# Substitutions in a Minibinder Against a DUF4224 Protein

The target is a DUF4224 domain-containing protein from *Comamonas*.

Target sequence: MSTFLTPDEIKELTGIARGKAGKTREMLQAATLRTMKIPFFLNAVGRPIVTRHSIEGQAIQEDSTETWEPAFSHG

Starting minibinder sequence: SDAELSAYYAEMALKAKSPSEFAMAHLLNARIRIKRLGYSKKELKEMENALKNVILQFGKKIGEKKKGKLAAKNFEKAFKKLAAQ

This is the structural model for those sequences.
Amino acid sequence: MSTFLTPDEIKELTGIARGKAGKTREMLQAATLRTMKIPFFLNAVGRPIVTRHSIEGQAIQEDSTETWEPAFSHG
Amino acid sequence: SDAELSAYYAEMALKAKSPSEFAMAHLLNARIRIKRLGYSKKELKEMENALKNVILQFGKKIGEKKKGKLAAKNFEKAFKKLAAQ
């Protein structure tokens, strides 16, 4: 299991395969990652670098541990 | 706030005009992740190496290879210090 997502994985994650309207694919992918609340770096040519940990560990552990289970008093 | 701060530093790197600015943006971005539990020593080392290479590539791209090497070296020292905390 690699530390960083591949370009294909970033494409699938963001749904952005090509640039549009004067914005590069990389710019659109970065904007989408920001909207998804996924932290990223940009390399020297502006391509997103995303760790696999940023999408796996954060979502799984934050949602499953805590106090939101106050018993189903709502129904 | 972490994801928004990360995006801010990524954009700062994109706008950098020197290898030292580029390296600083990446260091601050990486610091967000280093503070999070769950990054292994192997993952931190891979992150260090990847960002050093990106800094070197930036220096070459803007015709500042010597400054890129210095920035990557300074990044390495700072990164290792943060990772050791």
């Amino acid at each position: 299991m690699s530390t960083f997502l591949t370009p294909d994985e970033i494409k699938e994650l963001t749904g952005i395969a090509r640039g549009k309207a004067g914005k590069t694919r990389e710019m659109l992918q970065a904007a989408t990652l920001r909207t998804m609340k996924i932290p990223f770096f940009l390399n020297a040519v502006g391509r997103p670098i995303v760790t696999r940990h940023s999408i796996e560990g954060q979502a799984i552990q934050e949602d499953s541990t805590e106090t939101w289970e106050p018993a189903f008093s709502h129904g | 706030s972490d994801a928004e701060l990360s995006a801010y530093y990524a954009e700062m790197a994109l706008k950098a005009k020197s290898p030292s600015e580029f390296a600083m943006a990446h260091l601050l971005n990486a610091r967000i992740r280093i503070k999070r539990l769950g990054y292994s020593k192997k993952e931190l080392k891979e992150m260090e190496n990847a960002l050093k290479n990106v800094i070197l590539q930036f220096g070459k791209k803007i015709g500042e290879k010597k400054k890129g090497k210095l920035a990557a070296k300074n990044f390495e020292k700072a990164f290792k210090k943060l990772a050791a905390q």

All structures and binding changes described here are computational predictions, not experimental observations.

## Design 1. Glu11→Arg

The substitution Glu11→Arg, in the binder's first helix, is predicted to destabilize the complex greatly. Glu11 forms a salt bridge with target Arg34, and with arginine in its place the binder cannot be positioned reliably. The likely cause is that an attracting pair of charges becomes a repelling one. The starting sequence remains the working design.

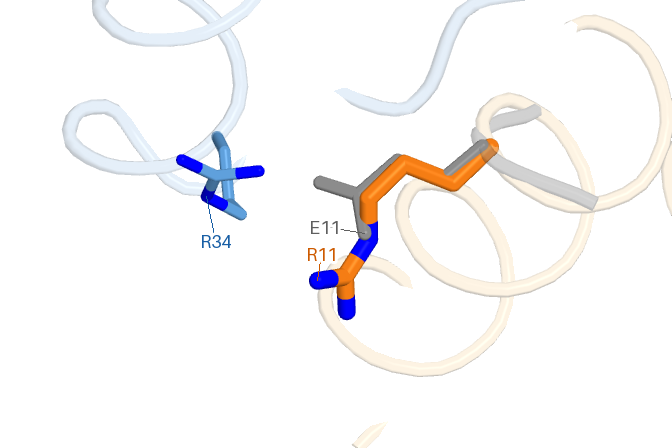
Glu11→Arg beside target Arg34, with the old side chain in gray, the new one in orange and the target in blue. Here and below, any dashes link polar atoms that lie close in one sampled model; the description keeps to bonds found in a majority of the models.

## Design 2. His26→Gln

His26→Gln, in helix 2, is predicted to stabilize the complex. The histidine lies against target Phe41 and hydrogen bonds to the backbone of target Leu42. Glutamine gives up the ring contact but keeps the bond, while binder Tyr39 gains packing against target Thr51. A flexible amide may meet the backbone of this target strand more comfortably than a rigid ring does. This becomes the working design.

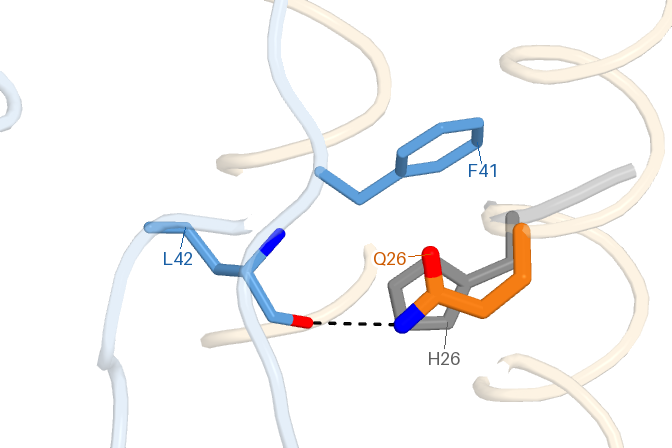
His26→Gln with target Phe41 and Leu42.

## Design 3. Ala3→Leu

The predicted effect of Ala3→Leu, near the start of helix 1, is negative. Alanine touches target Lys37; leucine also reaches target Pro39, and the salt bridge from binder Glu11 to target Arg34 is regained. These contacts do not explain the loss, and show that touching more of the target need not help. Ala3 stays.

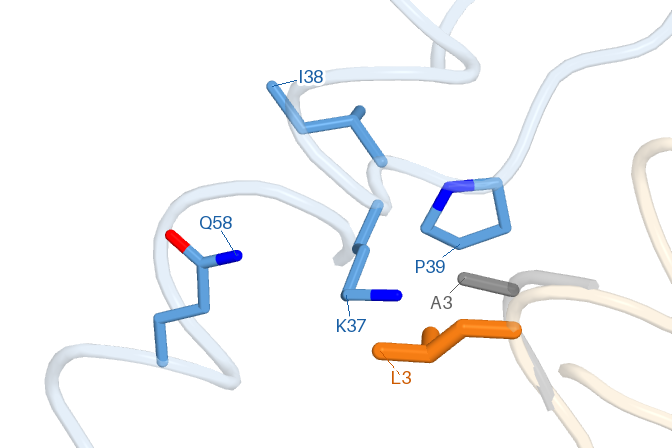
Ala3→Leu near target Lys37, Ile38, Pro39 and Gln58.

## Design 4. Gln26→Leu

Gln26→Leu has a strongly negative predicted effect. No dependable binding arrangement emerges, so the new contacts cannot be inspected. Leucine is close to glutamine in size, but its side chain cannot hydrogen bond to the backbone of target Leu42. Since histidine and glutamine both make that bond, its loss is a plausible cause. Gln26 is retained.

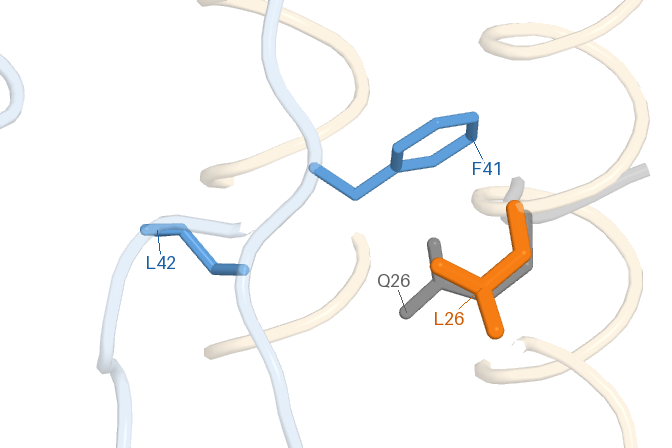
Gln26→Leu with target Phe41 and Leu42.

## Design 5. Leu14→Gln/Asn29→Ile/Ala30→Ile/Gly38→Met

Together, Leu14→Gln/Asn29→Ile/Ala30→Ile/Gly38→Met are predicted to destabilize the complex severely, and none is kept. In the working design, Leu14 in helix 1 touches target Leu42, and the loop residue Gly38 grazes target His53. In helix 2, Asn29 and Ala30 rest against target Phe41, with Asn29 also bonding to the backbone of target Phe40.

The altered binder's placement is too uncertain to assign contacts. Two branched isoleucines could crowd Phe41 while removing a hydrogen bond, but no single substitution can be blamed.

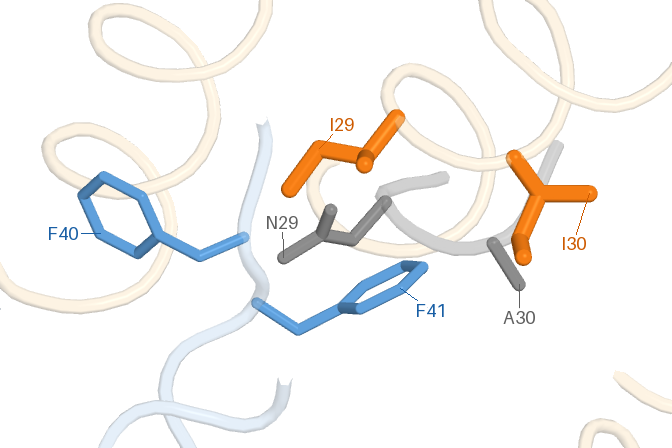
Asn29→Ile/Ala30→Ile beside target Phe40 and Phe41.

## Design 6. Arg33→His

Arg33→His, in helix 2, is predicted to stabilize the complex greatly. Arginine contacts target Pro39 and Phe41, and histidine keeps both while adding target Phe40. This largely nonpolar patch may suit a compact, mostly neutral side chain better than a long, charged one, so the benefit need not come from the added contact. His33 joins the working design.

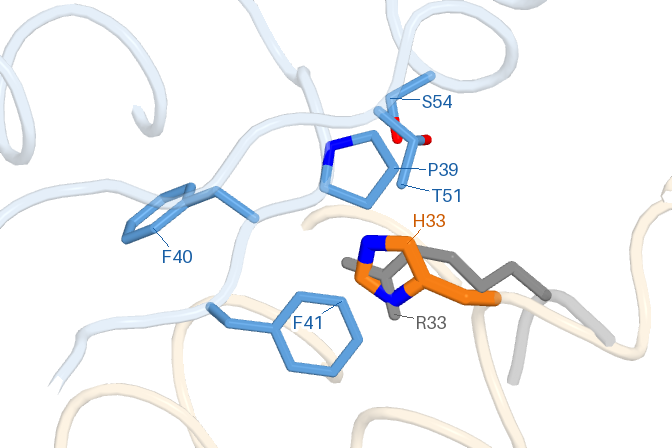
Arg33→His among target Pro39, Phe40, Phe41, Thr51 and Ser54.

## Design 7. Lys61→Arg

Lys61→Arg, in helix 3, leaves predicted stability essentially unchanged. Lysine hydrogen bonds to the backbone of target Ala44, whereas arginine lies against target Val45. Binder Phe22 and Phe58 also gain contacts with target Asn43 and Ala44, respectively. The new packing may roughly offset the lost bond. The working design keeps Lys61.

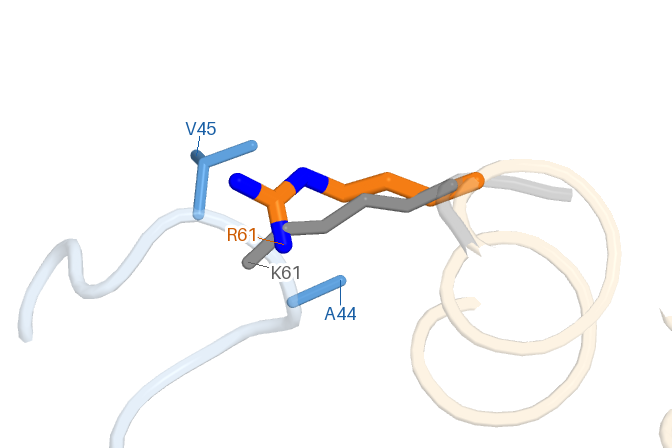
Lys61→Arg beside target Ala44 and Val45.

## Design 8. Glu4→Met/Asn29→His/Ala30→Ser/Tyr39→Gly

For Glu4→Met/Asn29→His/Ala30→Ser/Tyr39→Gly, the predicted effect is strongly negative. His29 and Ser30 preserve the contacts with target Phe41, and His29 still bonds to the backbone of target Phe40. Met4, however, loses a salt bridge from helix 1 to target Lys37. In the binder's loop, Gly39 loses the tyrosine's hydrogen bond to target Thr51 and its packing against Thr51 and His53.

Neighboring binder residues rearrange their contacts with His53, and binder Ala7 and His33 lose touch with Phe40. Removing the tyrosine and the salt bridge plausibly contributes, though the effects cannot be separated. The set is discarded.

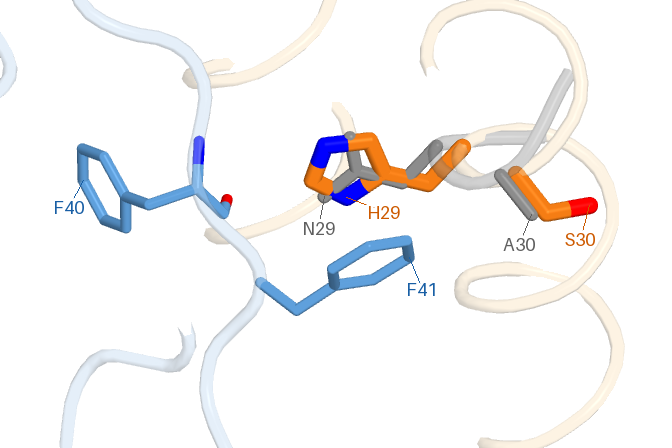
Asn29→His/Ala30→Ser with target Phe40 and Phe41.

## Design 9. Ala7→Gly/Tyr39→Phe/Glu46→Phe/Lys61→Met

A large destabilization is predicted for Ala7→Gly/Tyr39→Phe/Glu46→Phe/Lys61→Met. The new side chains at binder positions 39, 46 and 61 still touch the target, but lose the hydrogen bonds to its Thr51, Thr3 and Ala44, respectively. Gly7 only skims target Arg34 and Phe40, where alanine sits closely, and binder Met47 loses contact with target Phe41. Nonpolar packing may be a poor replacement for these bonds, and glycine may also loosen helix 1. The working design is unchanged.

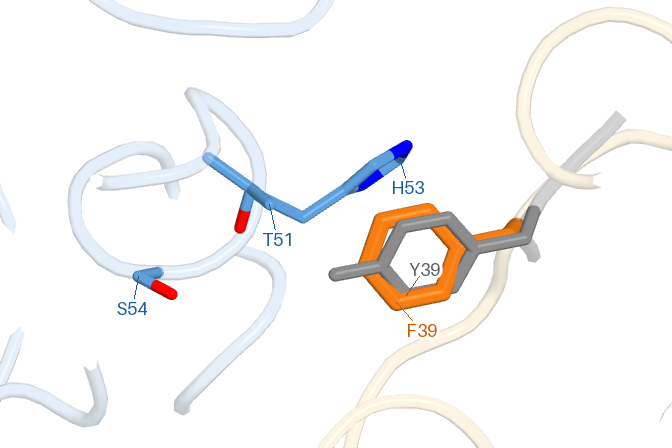
Tyr39→Phe near target Thr51, His53 and Ser54.

## Design 10. Asn29→Val

On its own, Asn29→Val is predicted to destabilize the complex. Valine maintains contact with target Phe41 but cannot supply the hydrogen bond to the backbone of target Phe40, and binder His33 also loses its Phe40 contact. New contacts from binder Phe22 and Leu37 apparently do not compensate. This single substitution suggests that the polar group of Asn29 matters, and asparagine stays.

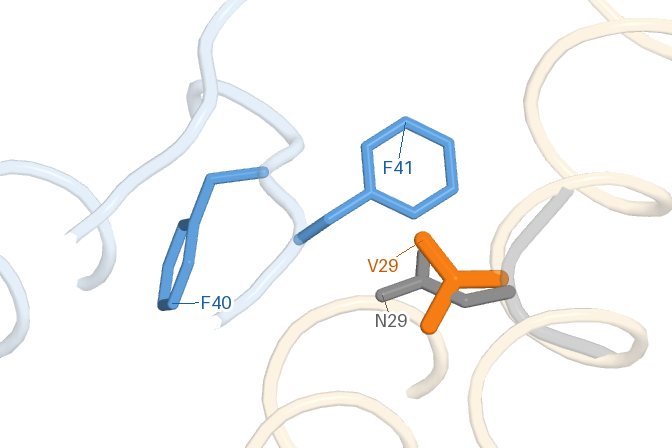
Asn29→Val with target Phe40 and Phe41, the previous binder superimposed on the new pose.

## Design 11. Leu51→Ala

Leu51→Ala, in helix 3, carries a large predicted loss of stability. Leucine reaches target Phe41, while alanine makes no lasting contact with the target, and binder His33 again parts from target Phe40. Shortening the side chain probably leaves a gap in the hydrophobic pocket around the Phe41 ring. Leu51 is retained.

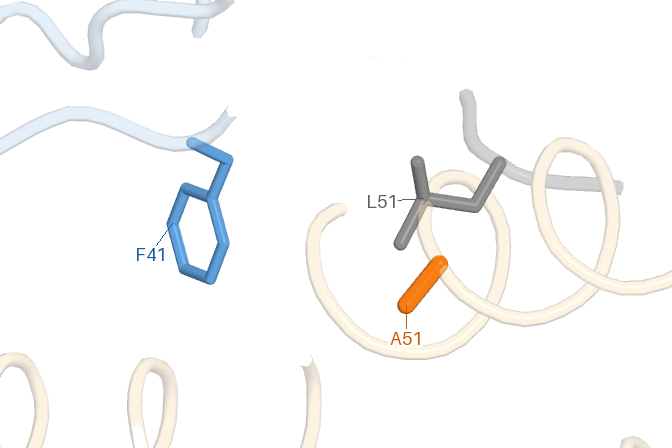
Leu51→Ala beside target Phe41.

## Design 12. Ala7→Leu/Glu11→Tyr/His33→Phe/Glu43→Ala

The combination Ala7→Leu/Glu11→Tyr/His33→Phe/Glu43→Ala is predicted to destabilize the complex sharply. Leu7 and Phe33 touch the same target residues as their predecessors. Tyr11 exchanges the salt bridge with target Arg34 for contact with target Leu42. In helix 3, Ala43 loses a hydrogen bond to target His53 and most of the contact with target Thr3.

Although binder Tyr39 gains a bond to target Ser54, losing both glutamates may cost more; the bulkier replacements could also contribute. None of these substitutions is carried forward.

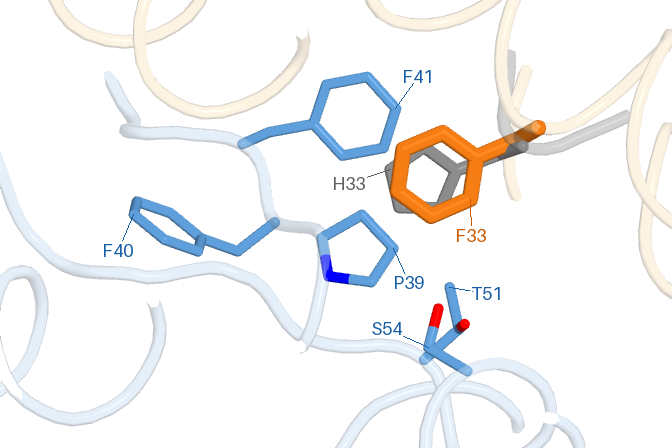
His33→Phe among target Pro39, Phe40, Phe41, Thr51 and Ser54.

## Design 13. Glu11→Gln/Asn29→Thr/Glu46→Leu/Lys61→Val

The predicted effect of Glu11→Gln/Asn29→Thr/Glu46→Leu/Lys61→Val is strongly negative. In order, the substitutions remove the salt bridge to target Arg34 and the hydrogen bonds to target Phe40, Thr3 and Ala44. Thr29 still meets target Phe41, but the other new side chains make little or no contact. Packing elsewhere is both gained and lost. The combined loss of polar interactions is a reasonable explanation, and the working design stands.

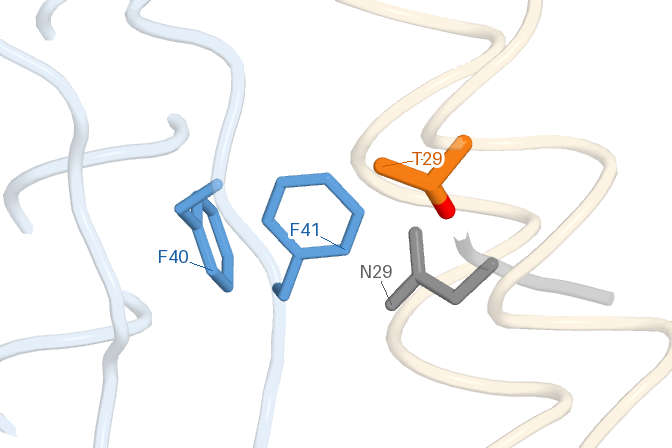
Asn29→Thr with target Phe40 and Phe41.

## Design 14. Phe22→Tyr/Leu37→Asn/Gly38→Lys/Val54→Ser

Phe22→Tyr/Leu37→Asn/Gly38→Lys/Val54→Ser is predicted to stabilize the complex. In helix 2, Tyr22 keeps the ring contact with target Ala44 and adds hydrogen bonds to the backbone of target Leu42 and Ala44. In the loop, Asn37 gains contact with target His53, while Lys38 loses the backbone hydrogen bond that glycine makes to it. Ser54 in helix 3 touches target Asn43, as valine does.

The tyrosine hydroxyl, which can both donate and accept a hydrogen bond, may contribute, but the gain can be assigned only to the set. All four substitutions enter the working design.

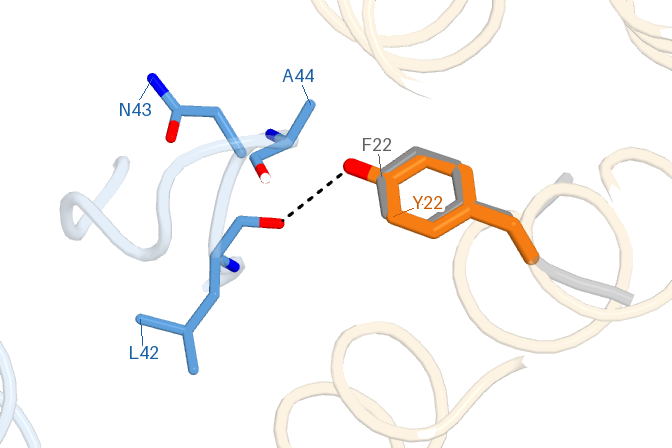
Phe22→Tyr beside target Leu42, Asn43 and Ala44.

## Design 15. His33→Val

The predicted effect of His33→Val is about neutral. Valine retains contact with target Phe41 but not with target Pro39 or Phe40. Those contacts therefore seem dispensable in this background, which suggests that the gain in design 6 owes more to removing arginine than to adding a ring. His33 stays.

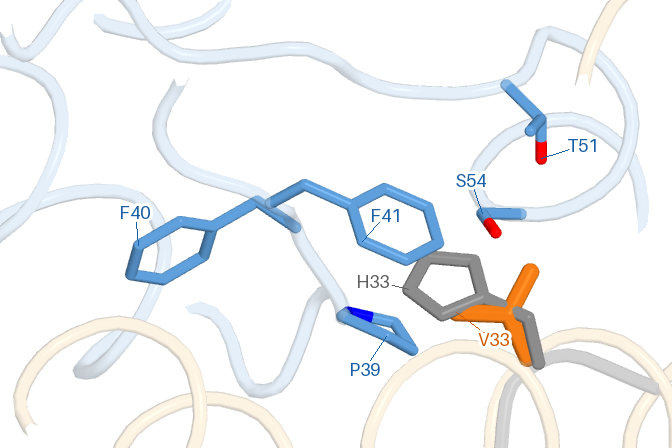
His33→Val among target Pro39, Phe40, Phe41, Thr51 and Ser54.

## Design 16. Glu46→Tyr

Glu46→Tyr, in helix 3, is predicted to destabilize the complex. Glutamate both touches and hydrogen bonds to target Thr3. Tyrosine spreads across target Thr3 and Phe4 but makes no such bond, suggesting that the polar interaction is worth more here than extra aromatic surface. Glu46 is retained.

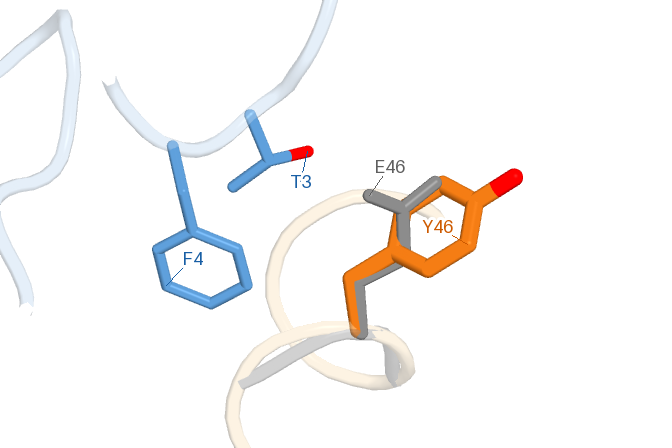
Glu46→Tyr with target Thr3 and Phe4.

## The final design and the target's preferences

Design 14 is the best overall. It carries Phe22→Tyr/His26→Gln/Arg33→His/Leu37→Asn/Gly38→Lys/Val54→Ser, has a confidently modelled interface, and is predicted to form a much more stable complex than the starting binder.

Final sequence: SDAELSAYYAEMALKAKSPSEYAMAQLLNARIHIKRNKYSKKELKEMENALKNSILQFGKKIGEKKKGKLAAKNFEKAFKKLAAQ

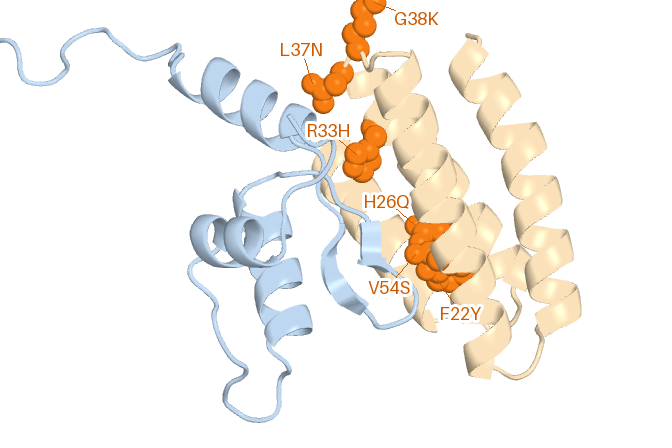
The final complex, with the target in pale blue, the binder in pale orange and the side chains that differ from the start as orange spheres.

The predictions favor a binder that encloses target Phe41 and hydrogen bonds to the backbone on either side of it. Binder Ala10, Ala30, Met47 and Leu51 provide nonpolar packing, with the reach of Leu51 especially important. At position 33, histidine is preferred to arginine, and valine does about as well as histidine. Binder Gln26 and Asn29 supply amides to the backbone of target Leu42 and Phe40, and Tyr22, tested only in combination, extends this bonding to target Ala44.

Around this center, the favored designs keep binder Glu11 opposite target Arg34 and binder Glu46 opposite target Thr3. They also keep binder Tyr39 and Glu43 near target Thr51 and His53, although that evidence comes from grouped substitutions. Binder position 61 accepts lysine or arginine. The changes predicted to be worth avoiding are reversing the charge at position 11, enlarging Ala3 to leucine, shortening Leu51, and trading the hydrogen bonds at positions 26, 29 or 46 for packing alone.